Sequence edits in a minibinder against an Actinomycetes cyclic nucleotide-binding protein

The target is a cyclic nucleotide-binding protein from Actinomycetes.

Target sequence: MPEDSRPFPPGTLPARLNPALRQQLLALGGIRHYPHGEMLMREAEPYGEVILLLDGFVKITANGEENRLAFLVIRSRGDILGEISAMEQDTHTGTATAAGPVVGRAMSAAAFRSFLEQNPPAAFAVAELVANKLRNSIRRRVEHVDGSVRGRLARVLIELATLWGRPAARGVQLAVGLSQPELAALVAADERSVNRALAELRNMQVVDVGYRRVIVLDLEGLERVAFGNNNRPGGSSS

Starting binder sequence: MKKSYLILSAEQMASIMNKLMEAFPLASSDDDDEKYYQEPLNFLGKHVVKRPDGTVTYKIIVKDFFKFLAKFAKHVLI

Computed backbone of the complex, before any changes:
């Protein structure tokens, strides 16, 4: 497939492997297509497959108290899903859902484990990536208690626009569609606080918001909200 | 190959362990201290290979290494 010939982003498993090992990884399993909204993996279900993302965006979610969305992270081309469950032979820790059309290479957990056992450099690369996932999960918890909801939301929107933004007529549109509950999970706030923060950013004309659509209209203005002095938590200001 | 080992330099092992330990300077409370500080140290000691020239490497069955990592990864999502 033409998507398989594009370079993989630096830091992803395929990019970390030498060319021979990368070709072996890319020969495991087969190509799968997931339409928008399809689950690639469901929280608490038994391990079975490992999926290497080739194109598109996948939302990883977990529910918290009262069935509220407690966590969301976005995976994209070059990210691997289900590797922790496959190596530990345990259930999945979250649900993976296609956000728009997704193409992945799905391989059996056994084929993935055999690949790592036969190729120690690949095993080290995967171990390093697992450690990175842990560190990033903990860093995100620390970061999201820092500052106002509006400031945290602004920082997240800048990051998403930088990583997965595409030019639009009025600015930079996020390539991944996010609902208000999903934005709330990303910034660790309730939906009402996020809705209020979005309304404020819209009134400032730095973003435009619609159904699962966010456009950054004024990146410099959004940066002022994200990194301005009034967003620092240094003095209990409000 | 039936069984495969990771042979890691001290630098490679430190790269992984530093990431595991980075998040826990403030997690020194409760039941988690033993898990997040002592278990990594015990794991390193169990697998260390100290050569006569003073260099240090680690030899670990691949499956056992991922079992160790998985103890920490249950607190993170896919």
């Amino acid at each position: 497939m033409p998507e398989d010939s594009r370079p993989f982003p630096p830091g992803t498993l395929p990019a970390r492997l030498n060319p021979a090992l990368r070709q072996q990884l890319l020969a495991l399993g087969g190509i799968r297509h997931y339409p928008h909204g399809e689950m690639l993996m469901r929280e608490a279900e038994p391990y079975g497959e490992v999926i290497l993302l080739l194109d598109g965006f996948v939302k990883i979610t977990a529910n918290g108290e009262e069935n509220r969305l407690a966590f969301l992270v976005i995976r994209s081309r070059g990210d691997i899903l289900g590797e922790i469950s496959a190596m530990e032979q345990d259930t999945h820790t979250g649900t993976a859902t296609a956000a728009g059309p997704v193409v992945g290479r799905a391989m059996s957990a056994a084929a993935f484990r055999s690949f790592l056992e036969q190729n120690p450099p690949a095993a080290f690369a995967v171990a390093e990536l697992v450690a990175n996932k842990l560190r990033n999960s903990i860093r995100r918890r620390v970061e999201h208690v820092d500052g106002s909801v509006r400031g945290r939301l602004a920082r997240v929107l800048i990051e998403l626009a930088t990583l997965w933004g595409r030019p639009a007529a009025r600015g930079v549109q996020l390539a991944v569609g996010l609902s208000q509950p999903e934005l709330a999970a990303l910034v660790a706030a309730d939906e009402r606080s996020v809705n209020r923060a979005l309304a404020e950013l819209r009134n400032m004309q730095v973003v435009d918001v619609g159904y699962r659509r966010v456009i950054v209209l004024d990146l410099e203005g959004l940066e002022r909200v994200a990194f301005g002095n009034n967003n620092r938590p240094g003095g209990s200001s409000s | 190959m039936k069984k495969s080992y990771l042979i890691l330099s001290a630098e490679q092992m430190a790269s992984i362990m530093n990431k595991l330990m980075e998040a826990f300077p403030l997690a020194s409370s409760d039941d988690d201290d033993e898990k997040y500080y002592q278990e990594p140290l015990n794991f390193l000691g169990k697998h260390v290979v100290k050569r006569p020239d003073g260099t240090v490497t680690y030899k670990i069955i691949v499956k056992d290494f991922f079992k160790f990592l998985a103890k920490f990864a249950k607190h993170v999502l896919i």

All structures and effects on binding described here are computed, not measured.

Mutant 1, H75→P, is predicted to destabilize the complex relative to the starting design, which remains the incumbent, or best design so far. The binder's H75 lies in the C-terminal loop and grazes target S137 and R141, whereas proline keeps no steady contact. Elsewhere, binder I16 and L77 lose their packing against target A127 and F71, respectively, and binder K19 loses its hydrogen bond to target N132. Because the histidine touches so little, the cost may come from a wider shift in the fit of this particular design.

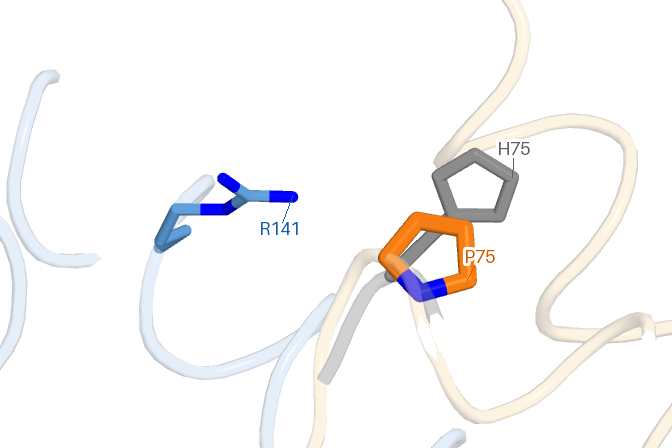
H75→P near target R141, with the old side chain in gray, the new one in orange and the target residue in blue. Each close-up shows one of several predicted models, with close polar atoms joined by dashes; the text goes by what most predictions agree on, which may be fewer bonds.

Mutant 2, A73→M + L77→V, leaves predicted stability about the same and is not kept. In binder helix 3, methionine retains alanine's contact with target I84 and also reaches V130 and L134. In the loop, leucine rests against target I60, A62, F71 and T93, but the shorter valine only brushes T93. A gain in hydrophobic packing at one position may offset a loss at the other.

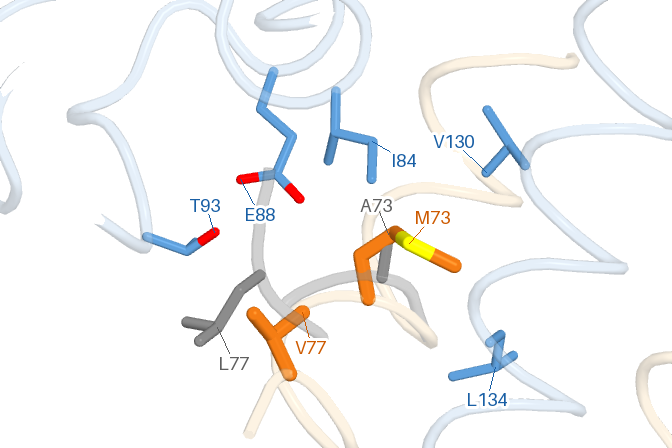
A73→M + L77→V with target I84, E88, T93, V130 and L134, the old binder superimposed on the new pose.

Mutant 3, I16→N + A23→V, is predicted to destabilize the complex severely and is discarded. Both positions lie in binder helix 1, where I16 packs against target F124, A127 and E128, and A23 against target I138. The mutant cannot be placed reliably on the target, so its contacts are unknown. A polar amide may suit the first site poorly, or a branched valine may crowd the second.

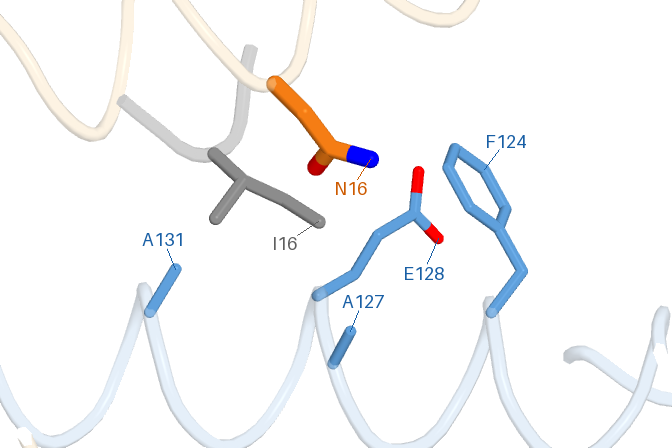
I16→N with target F124, A127, E128 and A131.

For mutant 4, E22→K + F24→N, the prediction is a destabilized complex, and the incumbent stands. In helix 1, binder E22 lies against target R135 and forms a salt bridge with R139. Lysine holds neither contact, plausibly because the arginines repel its positive charge. Neither residue at binder position 24 touches the target steadily, although asparagine is a poor helix former and could share the blame.

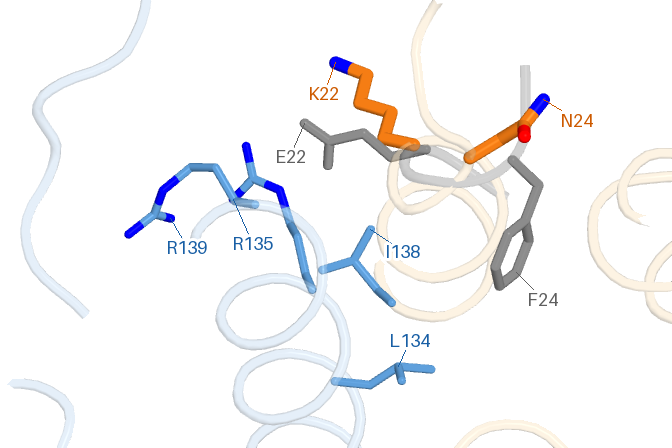
E22→K + F24→N with target L134, R135, I138 and R139.

Mutant 5, F65→L, is predicted to stabilize the complex and becomes the incumbent. Both side chains pack from helix 3 against target A127, so the differences lie elsewhere. Binder L69 gains contact with target V130, and binder E22 adds a salt bridge to target R135, while hydrogen bonds to target N132 and T93 and the contact of binder F66 with target A123 disappear. The smaller, still hydrophobic leucine may let the binder's helices settle more favorably.

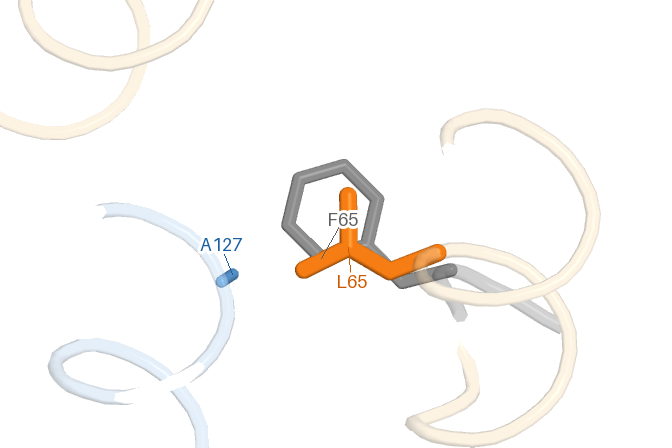
F65→L beside target A127.

Mutant 6, S4→F + F24→L, is predicted to stabilize the complex further, and both edits are carried forward. In the N-terminal loop, phenylalanine gives up serine's hydrogen bond to the backbone of target E117 but still packs against that residue. In helix 1, binder F24 skims target L134 and I138, whereas leucine has no lasting contact. Binder H75 and L77 pick up packing against target I138 and A62, respectively. A broader surface at position 4 or a better seated helix 1 could be responsible, but the two edits are not separated.

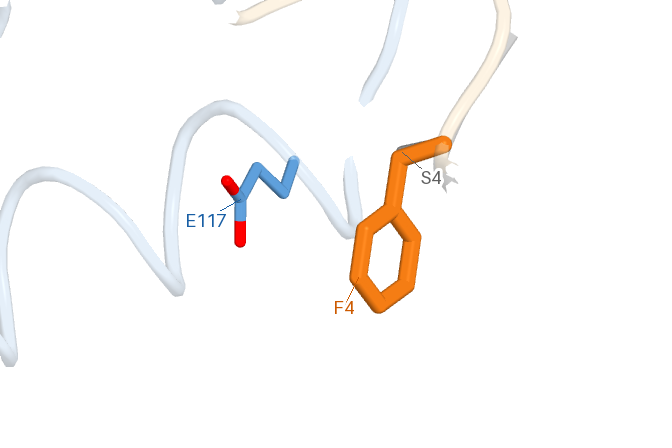
S4→F beside target E117.

With mutant 7, V62→I, predicted stability is essentially unchanged, as is the incumbent. Valine in helix 3 touches target E117 and A123, and isoleucine keeps only A123. The binder's C-terminal loop also loses contacts with target I84, S137 and I138. The extra carbon appears to be tolerated without adding useful packing.

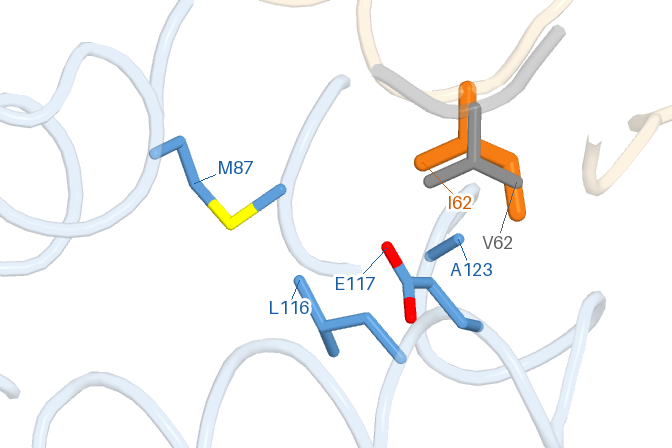
V62→I with target M87, L116, E117 and A123.

Mutant 8, L20→I + H75→P, is predicted to destabilize the complex and is set aside. Binder L20 in helix 1 packs against target L134, whereas isoleucine only grazes A131 and L134. In this incumbent, binder H75 makes a backbone hydrogen bond to target S137, rests on I138 and hydrogen bonds to R141. Proline, which lacks both the imidazole ring and a backbone NH, trades these for a faint touch on target L72. Either edit could account for the loss.

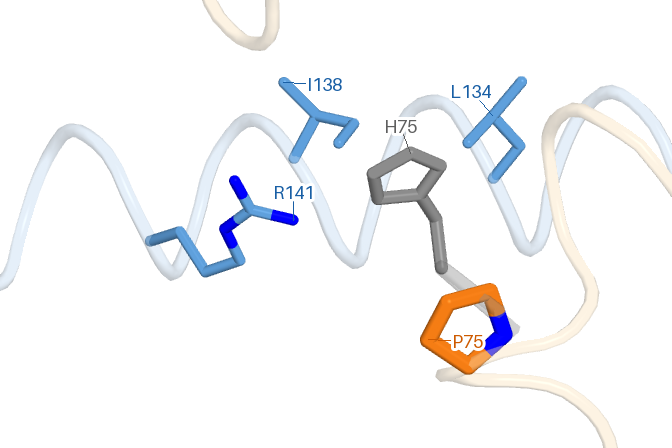
H75→P with target L134, I138 and R141.

Mutant 9 combines P25→K + V62→I and is predicted to stabilize the complex, making it the new incumbent. Isoleucine here touches target E117 and A123, just as valine does. Binder position 25, in helix 1, has no steady target contact before or after, but its neighbor L26 now packs against target R139. Since V62→I alone is neutral on the same incumbent, the gain probably depends on P25→K, by itself or in combination. Removing a proline may allow a more regular helix that presents L26 to the target.

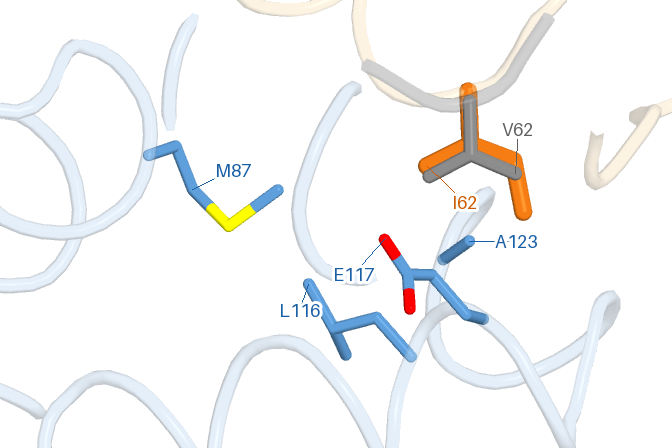
V62→I with target M87, L116, E117 and A123.

Mutant 10, I61→T + K63→R, has little effect on predicted stability and is not retained. Binder position 61, in strand 3, makes no persistent target contact with either side chain. At position 63 in helix 3, lysine makes none and arginine just reaches target Q89. Binder L6 loses contact with target F124 at no evident cost. The outcome fits two positions that contribute little to the interface.

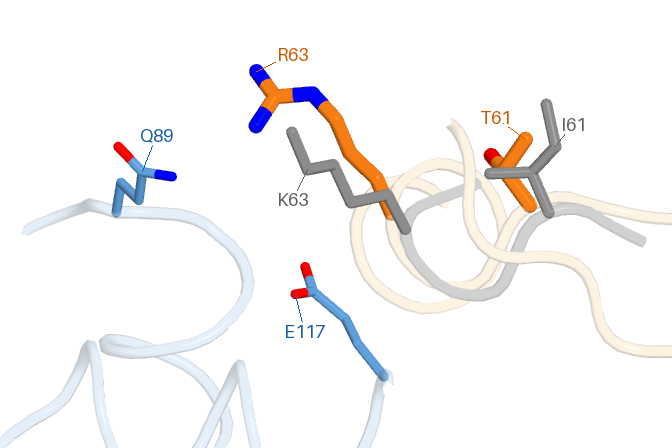
I61→T + K63→R with target Q89 and E117.

A large destabilization of the complex is predicted for mutant 11, L6→I + L69→A, so the incumbent stays. In strand 1, isoleucine preserves leucine's contacts with target P120, A123 and F124. In helix 3, binder L69 packs against target A127 and V130, whereas alanine is only marginally in reach of V130 and L134. A new contact between binder L20 and target A131 does not compensate. A hydrophobic cavity at position 69 is the likelier cause, though neither edit is tested alone.

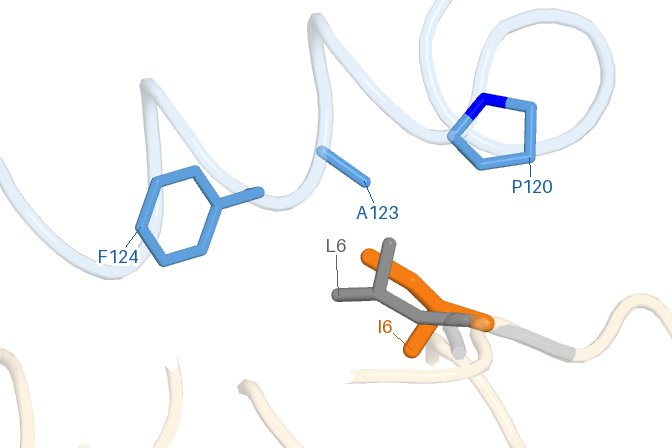
L6→I with target P120, A123 and F124.

Mutant 12, A23→G + F66→Q, is also predicted to destabilize the complex strongly and is dropped. Binder A23 by now fits against target L134, R135 and I138, and glycine retains only glancing contact with the latter two. The ring of binder F66, in helix 3, spans target M87, L116, V126 and A127, of which glutamine keeps only M87. A polar group probably suits this hydrophobic patch poorly, and glycine may also loosen helix 1.

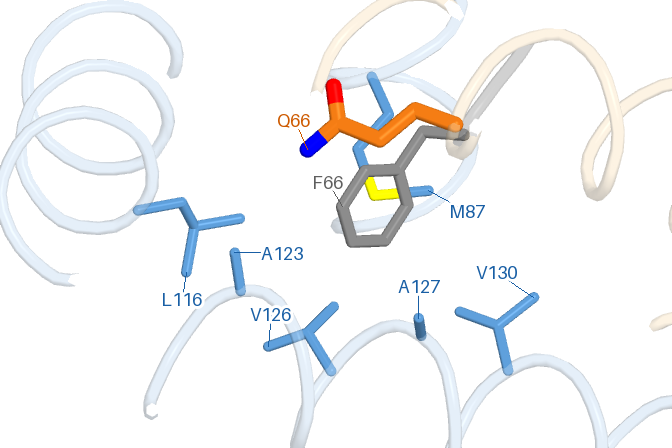
F66→Q with target M87, L116, A123, V126, A127 and V130.

Mutant 13, L6→P + L69→G, is predicted to destabilize the complex greatly and is rejected. In the incumbent, binder L6 covers target P120, A123 and F124, and binder L69 covers target A127 and V130. No trustworthy bound arrangement emerges for the mutant, so new contacts cannot be assigned. Proline in a strand and glycine in a helix could each disturb the binder's fold as well as remove leucine packing.

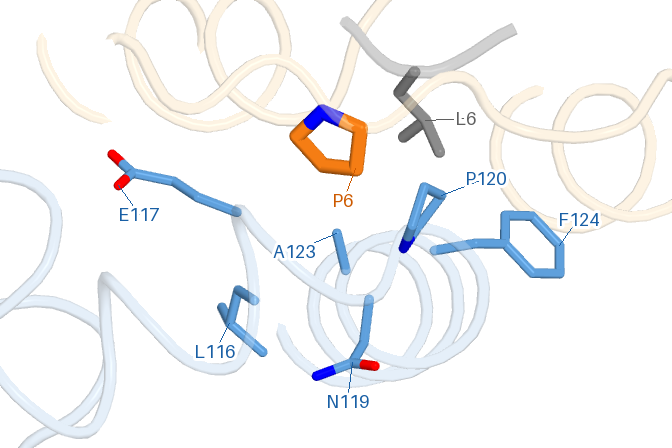
L6→P, with the mutant superimposed on the incumbent's pose, among target L116, E117, N119, P120, A123 and F124.

Mutant 14, K63→R, is predicted to be about neutral, and the incumbent is kept. Neither lysine nor arginine engages the target steadily from this helix 3 position. The exchange preserves the positive charge, and its lack of effect agrees with mutant 10.

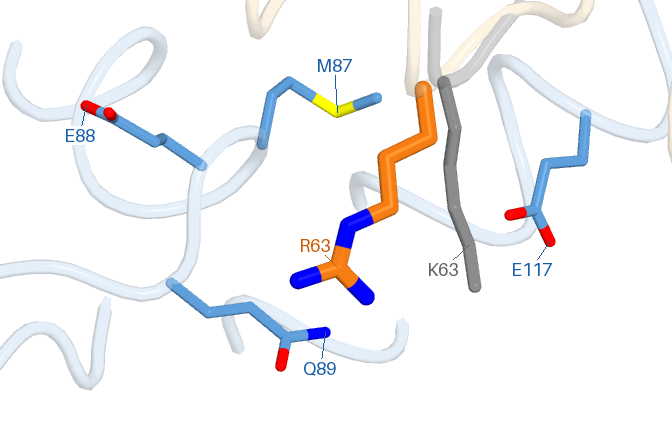
K63→R with target M87, E88, Q89 and E117.

In mutant 15, I62→L + V76→D, predicted stability again holds roughly level, and neither edit is adopted. Leucine keeps isoleucine's contact with target E117 and exchanges A123 for M87 and L116. In the binder's loop, valine lightly touches target T93 and S137, while aspartate lightly touches S137 and R141 without forming a salt bridge. Binder F66 and K67 gain contacts with target V130 and E88, respectively, but packing against target F124, F71 and L81 is reduced. These changes may cancel.

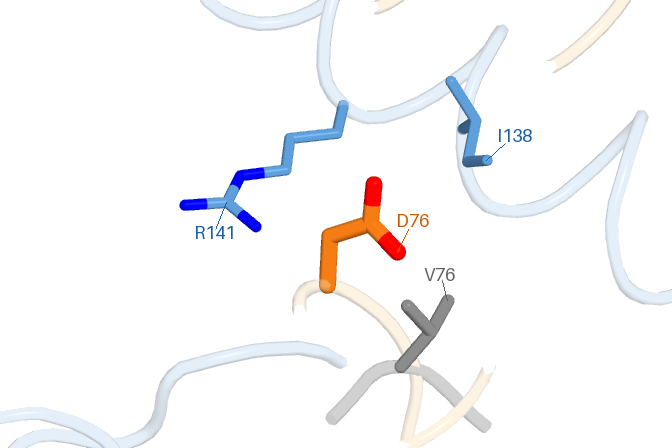
V76→D with target I138 and R141, the old binder superimposed on the new pose.

Mutant 16, H75→P, makes no appreciable difference to predicted stability and is not carried forward. Binder H75 here forms a backbone hydrogen bond to target R141. Proline has no steady contact, and binder I78 loses its packing against target L81. These losses do not explain why an edit that is unfavorable in mutant 1 is now tolerated. The edits accumulated since then may make the complex less dependent on this loop.

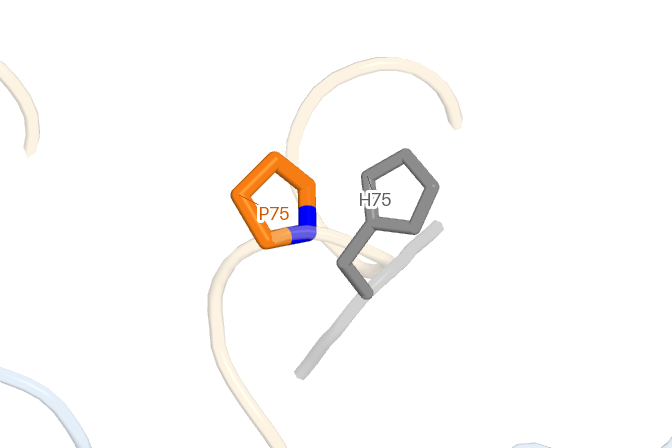
H75→P, with no target residue near enough to be drawn.

The best design overall is mutant 9, which carries S4→F + F24→L + P25→K + V62→I + F65→L. Together these edits are predicted to stabilize the complex greatly relative to the start, and the interface is modelled with confidence.

Final binder sequence: MKKFYLILSAEQMASIMNKLMEALKLASSDDDDEKYYQEPLNFLGKHVVKRPDGTVTYKIIIKDLFKFLAKFAKHVLI

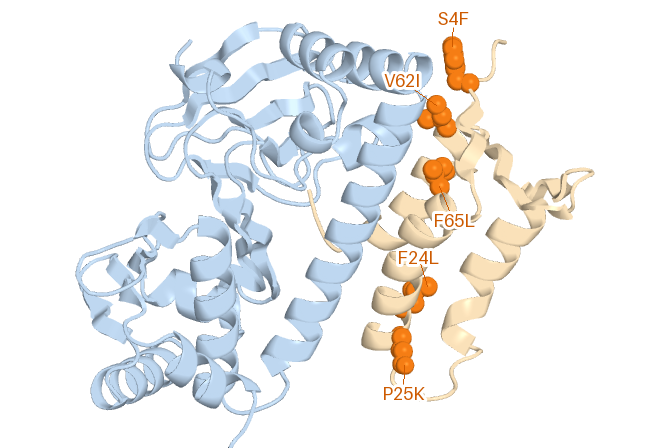
The whole final complex, with the target in pale blue, the binder in pale orange and the side chains that differ from the start as orange spheres.

The predictions favor a binder that covers the target's helical surface from P120 to I138 with hydrophobic side chains. Binder L6, L8 and I16 gather around target F124, and binder I16, L65, F66 and L69 around target A127, with F66 extending to target M87, L116 and V126. Leucine is preferred to phenylalanine at binder position 65, the only gain traced to a single edit. Paired edits suggest keeping sizeable nonpolar residues at positions 6, 16, 66 and 69 and a small alanine at 23. The favored charges complement the target, with acidic binder E22 facing target R135 and R139, and basic binder K19 facing target E128. At the binder's C terminus, L77 and I78 supply nonpolar contacts to target M41, I60, F71, V73 and L81.

The predictions also favor binder F4 together with L24, and lysine over proline at position 25 alongside I62. Positions 62 and 63 accept conservative exchanges. The changes to avoid, all inferred from paired edits, are polar or very small residues at the central hydrophobic positions, a positive charge at 22, and proline or glycine within the strand and helices that meet the target. Proline at 75 is unfavorable or at best neutral, depending on the rest of the binder.